The target is glucose-1-phosphate thymidylyltransferase from Nitrososphaerota.

Target sequence: MKTGSKIEGPVIIGDNCLIDSETYVGPNTSIGENSKLSKCNVANSIIMSNCVIDCHLNIRDSIISFNSQINSKKSDSESKLFLLGEGTKISL

Starting binder sequence: GEEEEESKLAETFIKLLVKFVKAYGKDEKAEDKFLKEFAKMMNAPAEAFIEAANKILREMGLEPVDSKAVSETEDSFGKFLKRLIEALRKYFFN

The predicted pose of the binder on its target:
Amino acid sequence: MKTGSKIEGPVIIGDNCLIDSETYVGPNTSIGENSKLSKCNVANSIIMSNCVIDCHLNIRDSIISFNSQINSKKSDSESKLFLLGEGTKISL
Amino acid sequence: GEEEEESKLAETFIKLLVKFVKAYGKDEKAEDKFLKEFAKMMNAPAEAFIEAANKILREMGLEPVDSKAVSETEDSFGKFLKRLIEALRKYFFN
């Protein structure tokens, strides 16, 4: 169970998702089943199944297809737009 | 209530889909897979998405997409989404 995460609807979160305590999920966002979001801000975006997003980024207006991974240790407050195909792995 | 939230969500997601097709609509196979998974994630009636899509198509000056086959199987909503994407691709790319 994750406390401290913030979810501001309307959102759709699929089964078995993990929304970490440092994560914000904002309005108009869909997160597919079995996805994990950590330390990120996401709004107005579609994240599909089996994605792992562990980044210190502000993700907006994005579509992230299945089995994609975004890892970043760099922090950046500017909004980022990601349009990723299936199985994309990004390490920043 | 819940119906109003479902309509707003459906409309927003259709607008995102329109932007995605405009930007990347030439990769038809990736989009089909995305939309089928997207439809499975939604915990809302397909009708809200159909209404939102046809509203947005009308605002763009386009004919609505035929939805009569949507009621019977999970594959029917996928066919609606495919027709929607094809109409959008034609609009943006000819």

Every structure and outcome here comes from computer prediction, and none is measured.

## Step 1: Phe34 and Phe38

Binder Phe34 rests against target Met48, and binder Phe38 against target Ile46. What happens on mutating both phenylalanine 34 and phenylalanine 38 to leucine?

The variant underperforms the starting design in silico and is not kept. No reliable binding pose emerges. Leucine is hydrophobic but smaller, so it may underfill the interface or the binder's core, though either mutation could be responsible.

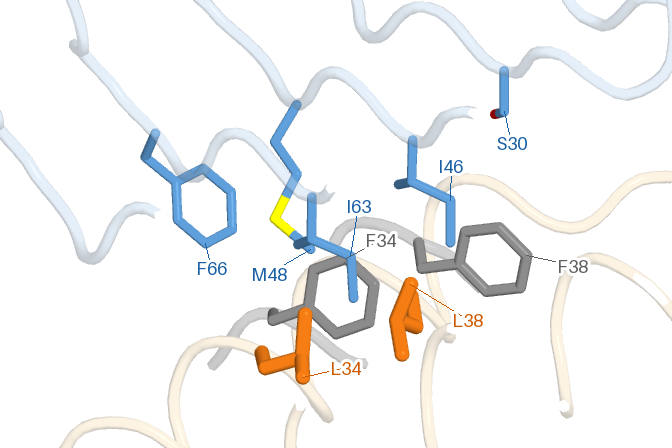
Phenylalanines 34 and 38 to leucine near target Ile46 and Met48, with old side chains gray, new ones orange and target residues blue. The close-ups each come from a single predicted structure, whose polar contacts are dashed; the description keeps to bonds found in a majority of the models.

## Step 2: Phe13

Phe13, in the binder's first helix, touches target Asn28, Thr29, Ser30 and Ile46. How does phenylalanine 13 to histidine fare?

It outperforms the starting design in silico by a wide margin and becomes the best design so far. His13 keeps the contacts with target Thr29, Ser30 and Ile46 and adds a hydrogen bond to Ser30. Binder Leu9 also reaches target Val11. A ring with polar nitrogens probably suits this partly polar patch, since it can both pack and pair with a hydroxyl.

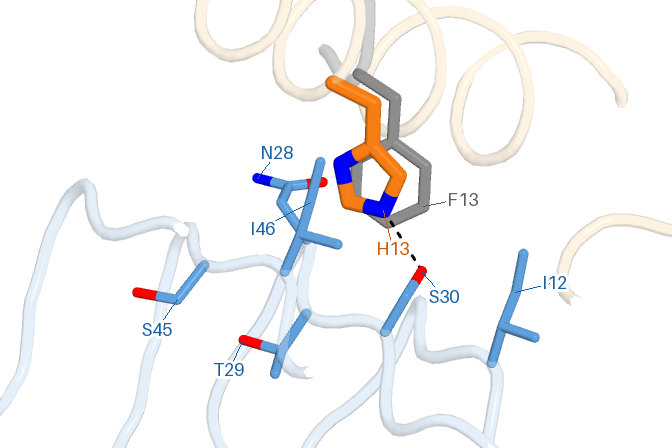
Phenylalanine 13 to histidine beside target Thr29, Ser30 and Ile46.

## Step 3: Ala48 and Lys82

Binder Ala48 and Lys82, in the third and fourth helices, have no lasting target contact. What follows from alanine 48 to glutamate with lysine 82 to alanine?

The pair ties with the best design so far in silico and is dropped. Neither new residue engages the target. Binder Tyr24 gains a hydrogen bond to the backbone of target Gly85, without evident benefit.

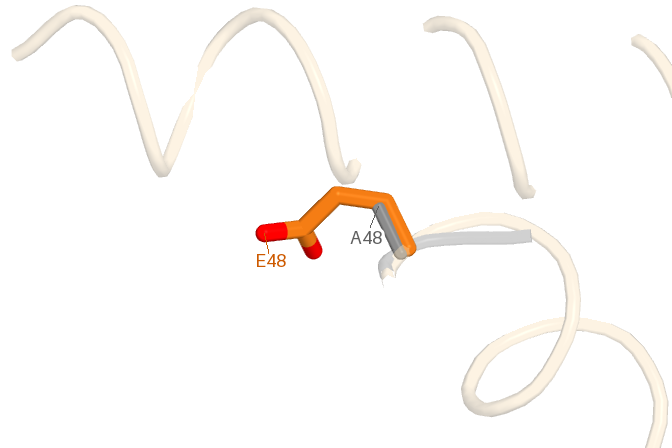
Alanine 48 to glutamate, with no target residue close enough to show.

## Step 4: Lys8

Binder Lys8 only grazes target Asn28. What does lysine 8 to glutamine do?

Performance in silico is about level, so lysine stays. Gln8 sits more fully against target Asn28, but this extra contact appears to count for little.

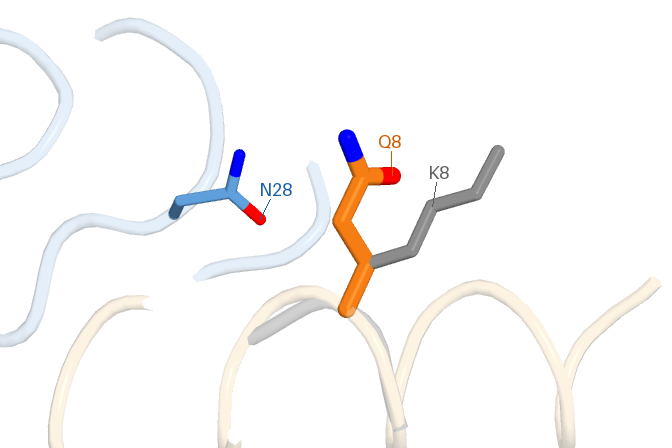
Lysine 8 to glutamine beside target Asn28.

## Step 5: Leu16 and Lys33

Binder Leu16 lies against target Ser45, Ile46, Asp61 and Ile63. Binder Lys33 touches target Phe66 and forms a salt bridge with Glu86. How does leucine 16 to histidine with lysine 33 to isoleucine compare?

This variant underperforms the best design so far in silico and is set aside. His16 keeps most of leucine's neighbours and hydrogen-bonds to the backbone of target Asn44. Ile33 touches target Phe66 and Glu86 but cannot form a salt bridge. The cost could come from the lost charge pair, from a polar ring against two isoleucines, or from both.

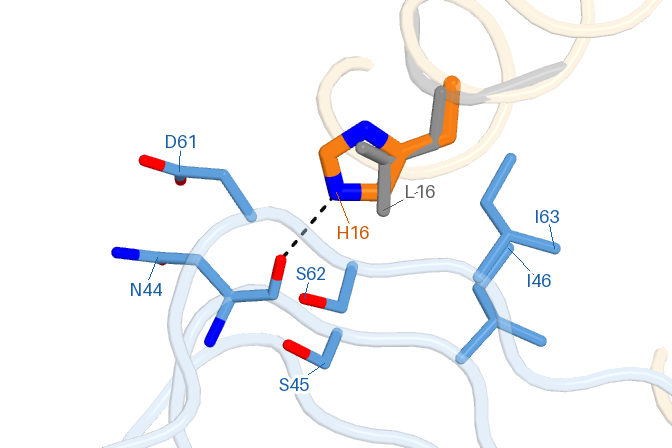
Leucine 16 to histidine among target Asn44, Ile46, Asp61 and Ile63.

## Step 6: Leu57

Leu57, in the binder's third helix, makes no steady target contact. What comes of leucine 57 to phenylalanine?

The two designs perform alike in silico, and leucine is retained. Phe57 also stays off the target, and the binder seems to accommodate the larger hydrophobic group.

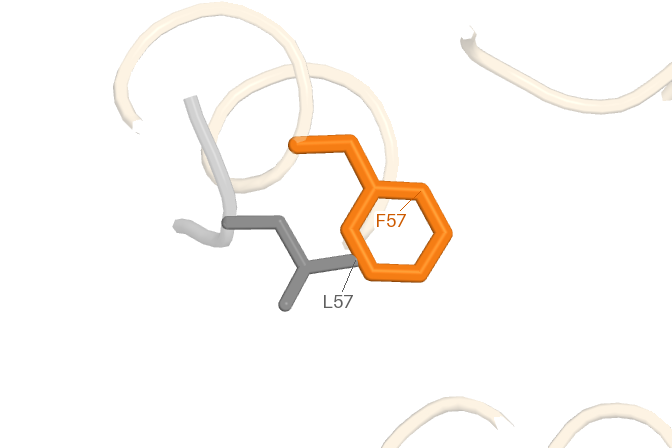
Leucine 57 to phenylalanine, with no target residue in range.

## Step 7: Met41

Met41, in the binder's second helix, meets target Ser30, Gly32 and Met48. What is the effect of methionine 41 to glutamate?

It roughly matches the best design so far in silico and is not adopted. Glu41 still touches target Met48 and hydrogen-bonds to both the backbone and side chain of Ser49. These bonds may offset the lost packing and the cost of partly burying a charge.

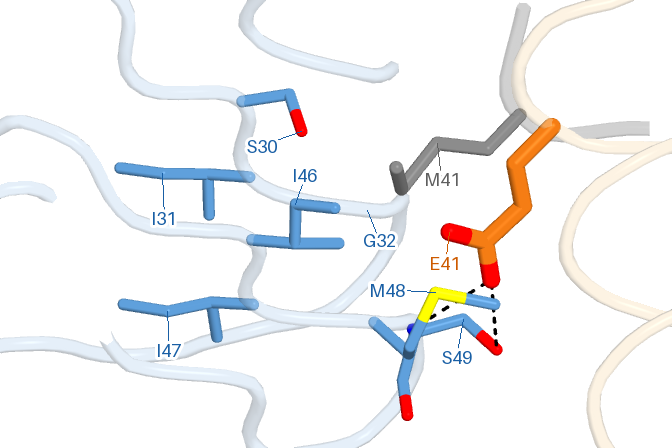
Methionine 41 to glutamate near target Ser30, Gly32, Met48 and Ser49.

## Step 8: Ala23

Binder Ala23 brushes target Leu83. How does alanine 23 to glutamate perform?

It makes no real difference in silico, so alanine remains. Glu23 has equally faint contact with target Leu83, and its charge probably stays in solvent.

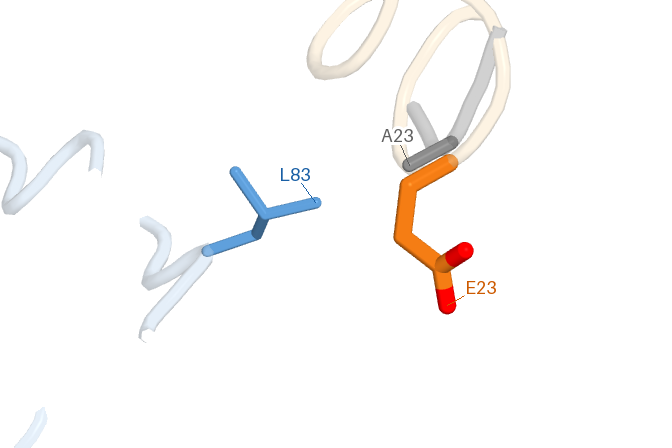
Alanine 23 to glutamate near target Leu83.

## Step 9: His13 and Lys33

Binder His13 touches target Thr29 and Ile46 and hydrogen-bonds to Ser30, while binder Lys33 meets target Phe66 and pairs with Glu86. What results from histidine 13 to serine with lysine 33 to phenylalanine?

In silico the variant badly underperforms the best design so far, and it is discarded. Its placement on the target becomes uncertain. Serine is polar but probably too short to replace the ring, and phenylalanine cannot pair with a carboxylate. Their separate effects are unknown.

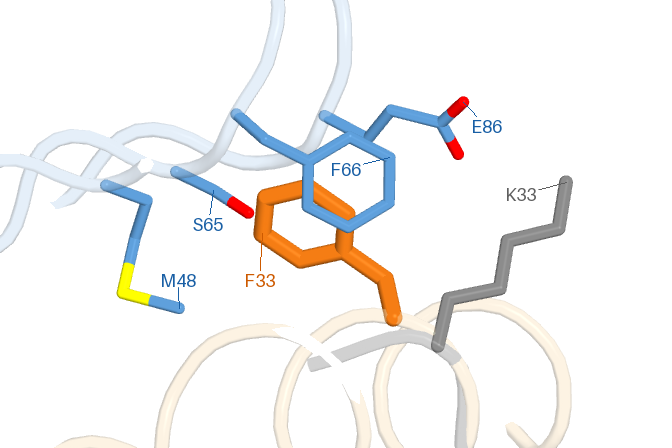
Lysine 33 to phenylalanine near target Phe66 and Glu86, with the variant overlaid on the earlier design's pose.

## Step 10: Phe20

Phe20, in the binder's first helix, leans on target Ile63. What happens with phenylalanine 20 to alanine?

The mutation outperforms the best design so far in silico and is carried forward. Ala20 hardly reaches target Ile63, but binder Phe38 now meets target Met48, and binder Lys33 lies closer against target Glu86. Removing the ring may let the second helix settle onto the target.

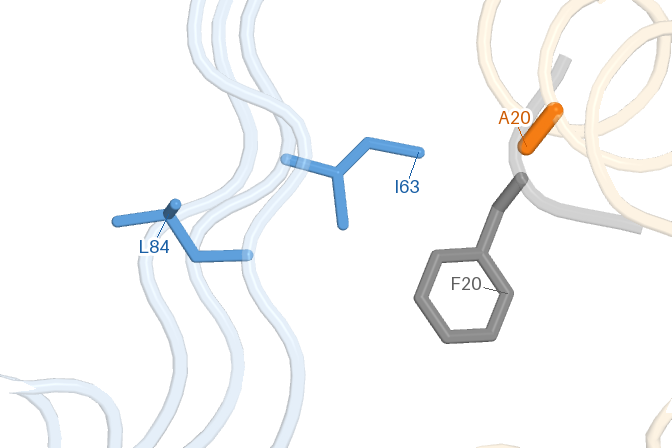
Phenylalanine 20 to alanine near target Ile63 and Leu84.

## Step 11: Glu6 and Tyr24

Binder Glu6 has no regular target contact, and Tyr24, in a binder loop, rests on target Leu83. How does glutamate 6 to leucine with tyrosine 24 to valine fare?

Together they outperform the best design so far in silico, and both are kept. Leu6 stays off the target, and Val24 only skims target Leu83. The contacts do not explain the gain, and neither mutation can be credited alone.

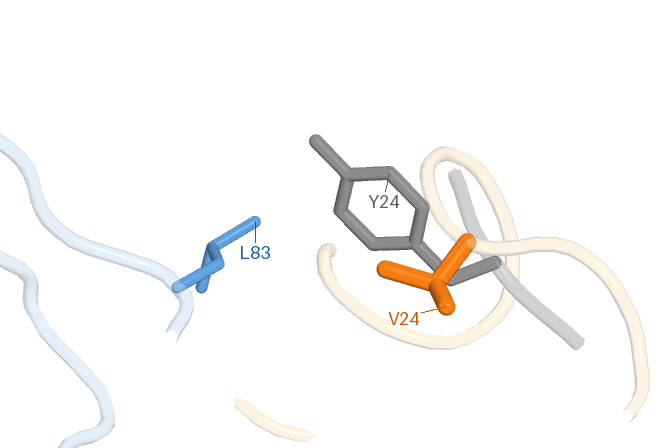
Tyrosine 24 to valine near target Leu83.

## Step 12: Leu9

Binder Leu9 nestles against target Pro10, Val11, Ile12 and Asn28. What does leucine 9 to methionine do?

Methionine underperforms leucine in silico, so Leu9 stays. Met9 keeps all those neighbours and adds target Thr29. Branched leucine may fit this largely hydrophobic patch more snugly than a longer, more flexible chain.

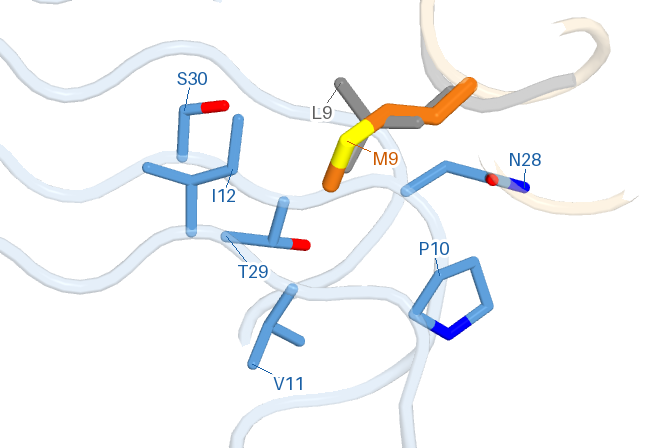
Leucine 9 to methionine among target Pro10, Val11, Ile12, Asn28 and Thr29.

## Step 13: Phe49

Phe49, in the binder's third helix, has no lasting target contact. What follows from phenylalanine 49 to glutamate?

The variant underperforms the best design so far in silico by a large margin and is dropped. No dependable pose is predicted. Phe49 may belong to the binder's hydrophobic core, where a charge would disturb the fold that supports the interface.

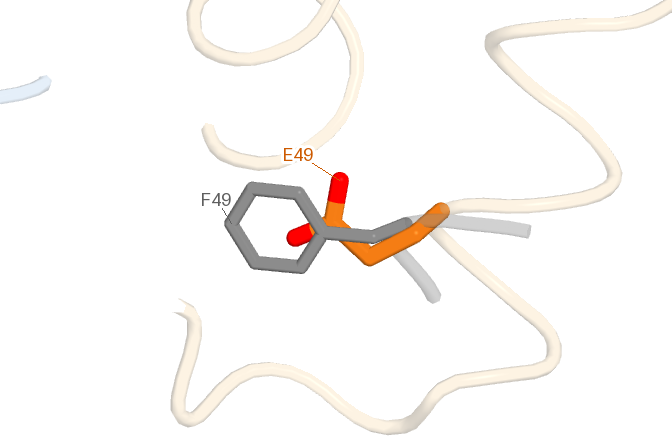
Phenylalanine 49 to glutamate, with no target residue near enough to draw.

## Step 14: Leu9 and Ala87

Binder Leu9 touches target Pro10, Val11, Ile12 and Asn28, while binder Ala87 has no steady target contact. How does leucine 9 to methionine with alanine 87 to phenylalanine compare?

The combination underperforms in silico, leaving the best design so far unchanged. Met9 keeps the same neighbours, and Phe87 stays off the target. Binder Met42 gains target Ile12, while binder Met41 loses target Ile31. Given step 12, Met9 could account for the decline.

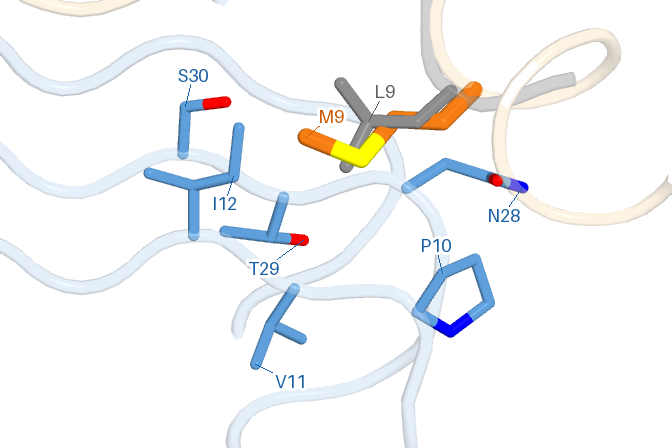
Leucine 9 to methionine near target Pro10, Val11, Ile12 and Asn28.

## Step 15: Ser7 and Leu9

Binder Ser7 makes no regular target contact, whereas Leu9 sits on the target's Pro10, Val11, Ile12 and Asn28. What comes of serine 7 to lysine with leucine 9 to methionine?

This pair also underperforms the best design so far in silico and is not kept. Lys7 does not engage the target, while Met9 adds a contact with target Ser30. Methionine is common to these last Leu9 variants and is the likely cause, despite its extra reach.

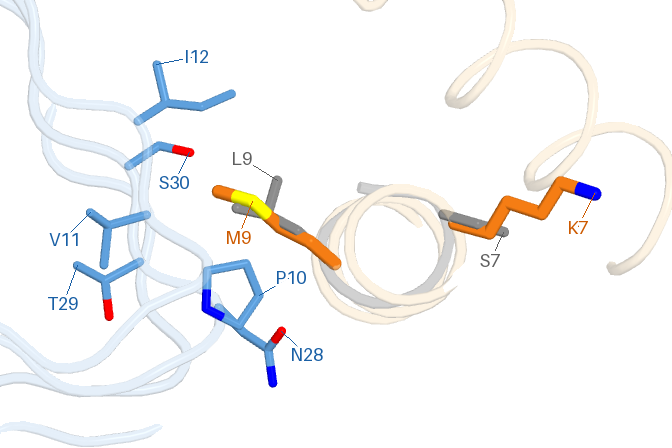
Serine 7 to lysine and leucine 9 to methionine, with target Pro10, Val11, Ile12, Asn28 and Ser30.

## Step 16: Leu35 and Thr73

Neither Leu35, in the binder's second helix, nor Thr73, in a binder loop, steadily contacts the target. What is the effect of leucine 35 to valine with threonine 73 to serine?

The variant underperforms the best design so far in silico and is set aside. Both new residues remain off the target. Binder Lys40 gains a salt bridge with target Glu33, but binder Phe38 loses target Met48. Valine favors helices less than leucine and may unsettle this one, though Ser73 could contribute.

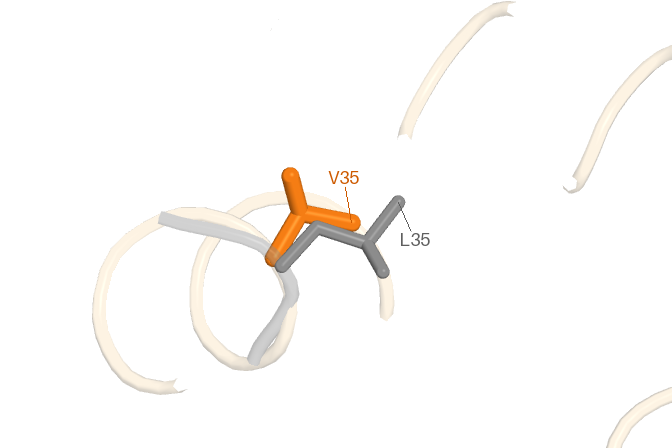
Leucine 35 to valine, with no target residue in range.

## Step 17: Ala23

Binder Ala23, now flanked by Ala20 and Val24, lightly touches target Leu83. How does alanine 23 to glutamate perform in this setting?

In silico it is on a par with the best design so far, and alanine stays. Glu23 again just grazes target Leu83, suggesting a tolerant position at the rim.

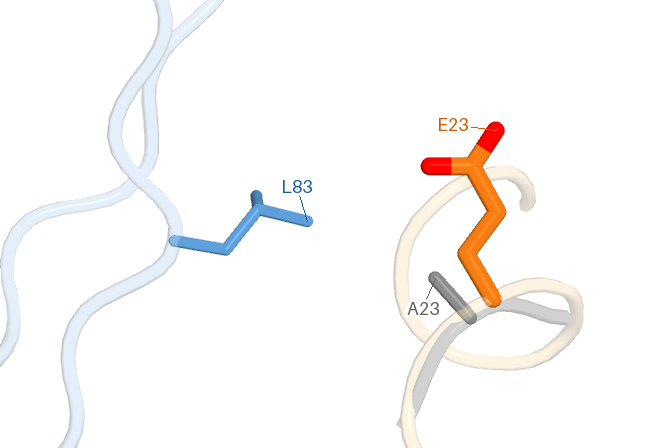
Alanine 23 to glutamate beside target Leu83.

## The resulting design

The overall best design comes from step 11 and far outperforms the start in silico, with a confidently predicted interface. It carries glutamate 6 to leucine, phenylalanine 13 to histidine, phenylalanine 20 to alanine and tyrosine 24 to valine.

Final binder sequence: GEEEELSKLAETHIKLLVKAVKAVGKDEKAEDKFLKEFAKMMNAPAEAFIEAANKILREMGLEPVDSKAVSETEDSFGKFLKRLIEALRKYFFN

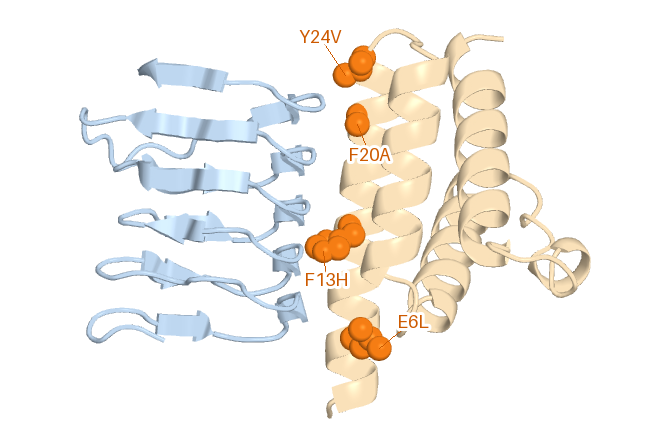
The final complex, with the target pale blue, the binder pale orange and side chains that differ from the start as orange spheres.

## What this target wants

The predictions favor a binder that lays its first two helices across the target's strands and adjoining loops. On the first helix, they favor leucine at 9 against target Pro10, Val11 and Ile12, and histidine at 13 to pack on target Ile46 and hydrogen-bond to Ser30. Alanine is preferred to phenylalanine at binder position 20.

On evidence from paired mutations, they also favor keeping binder Leu16 against target Ile46 and Ile63, Lys33 paired with target Glu86, and the rings of Phe34 and Phe38 over target Met48, Ile63 and Ile46. Binder position 41 accepts either methionine's packing or glutamate's hydrogen bonds, and positions 8 and 23 tolerate the polar replacements tried.

The predictions argue against methionine at binder position 9, glutamate in place of Phe49, and shrinking His13 while removing the charge of Lys33. Added contacts alone do not reliably improve predicted binding, and residues away from the target can still matter, probably by holding the binder's helices in place.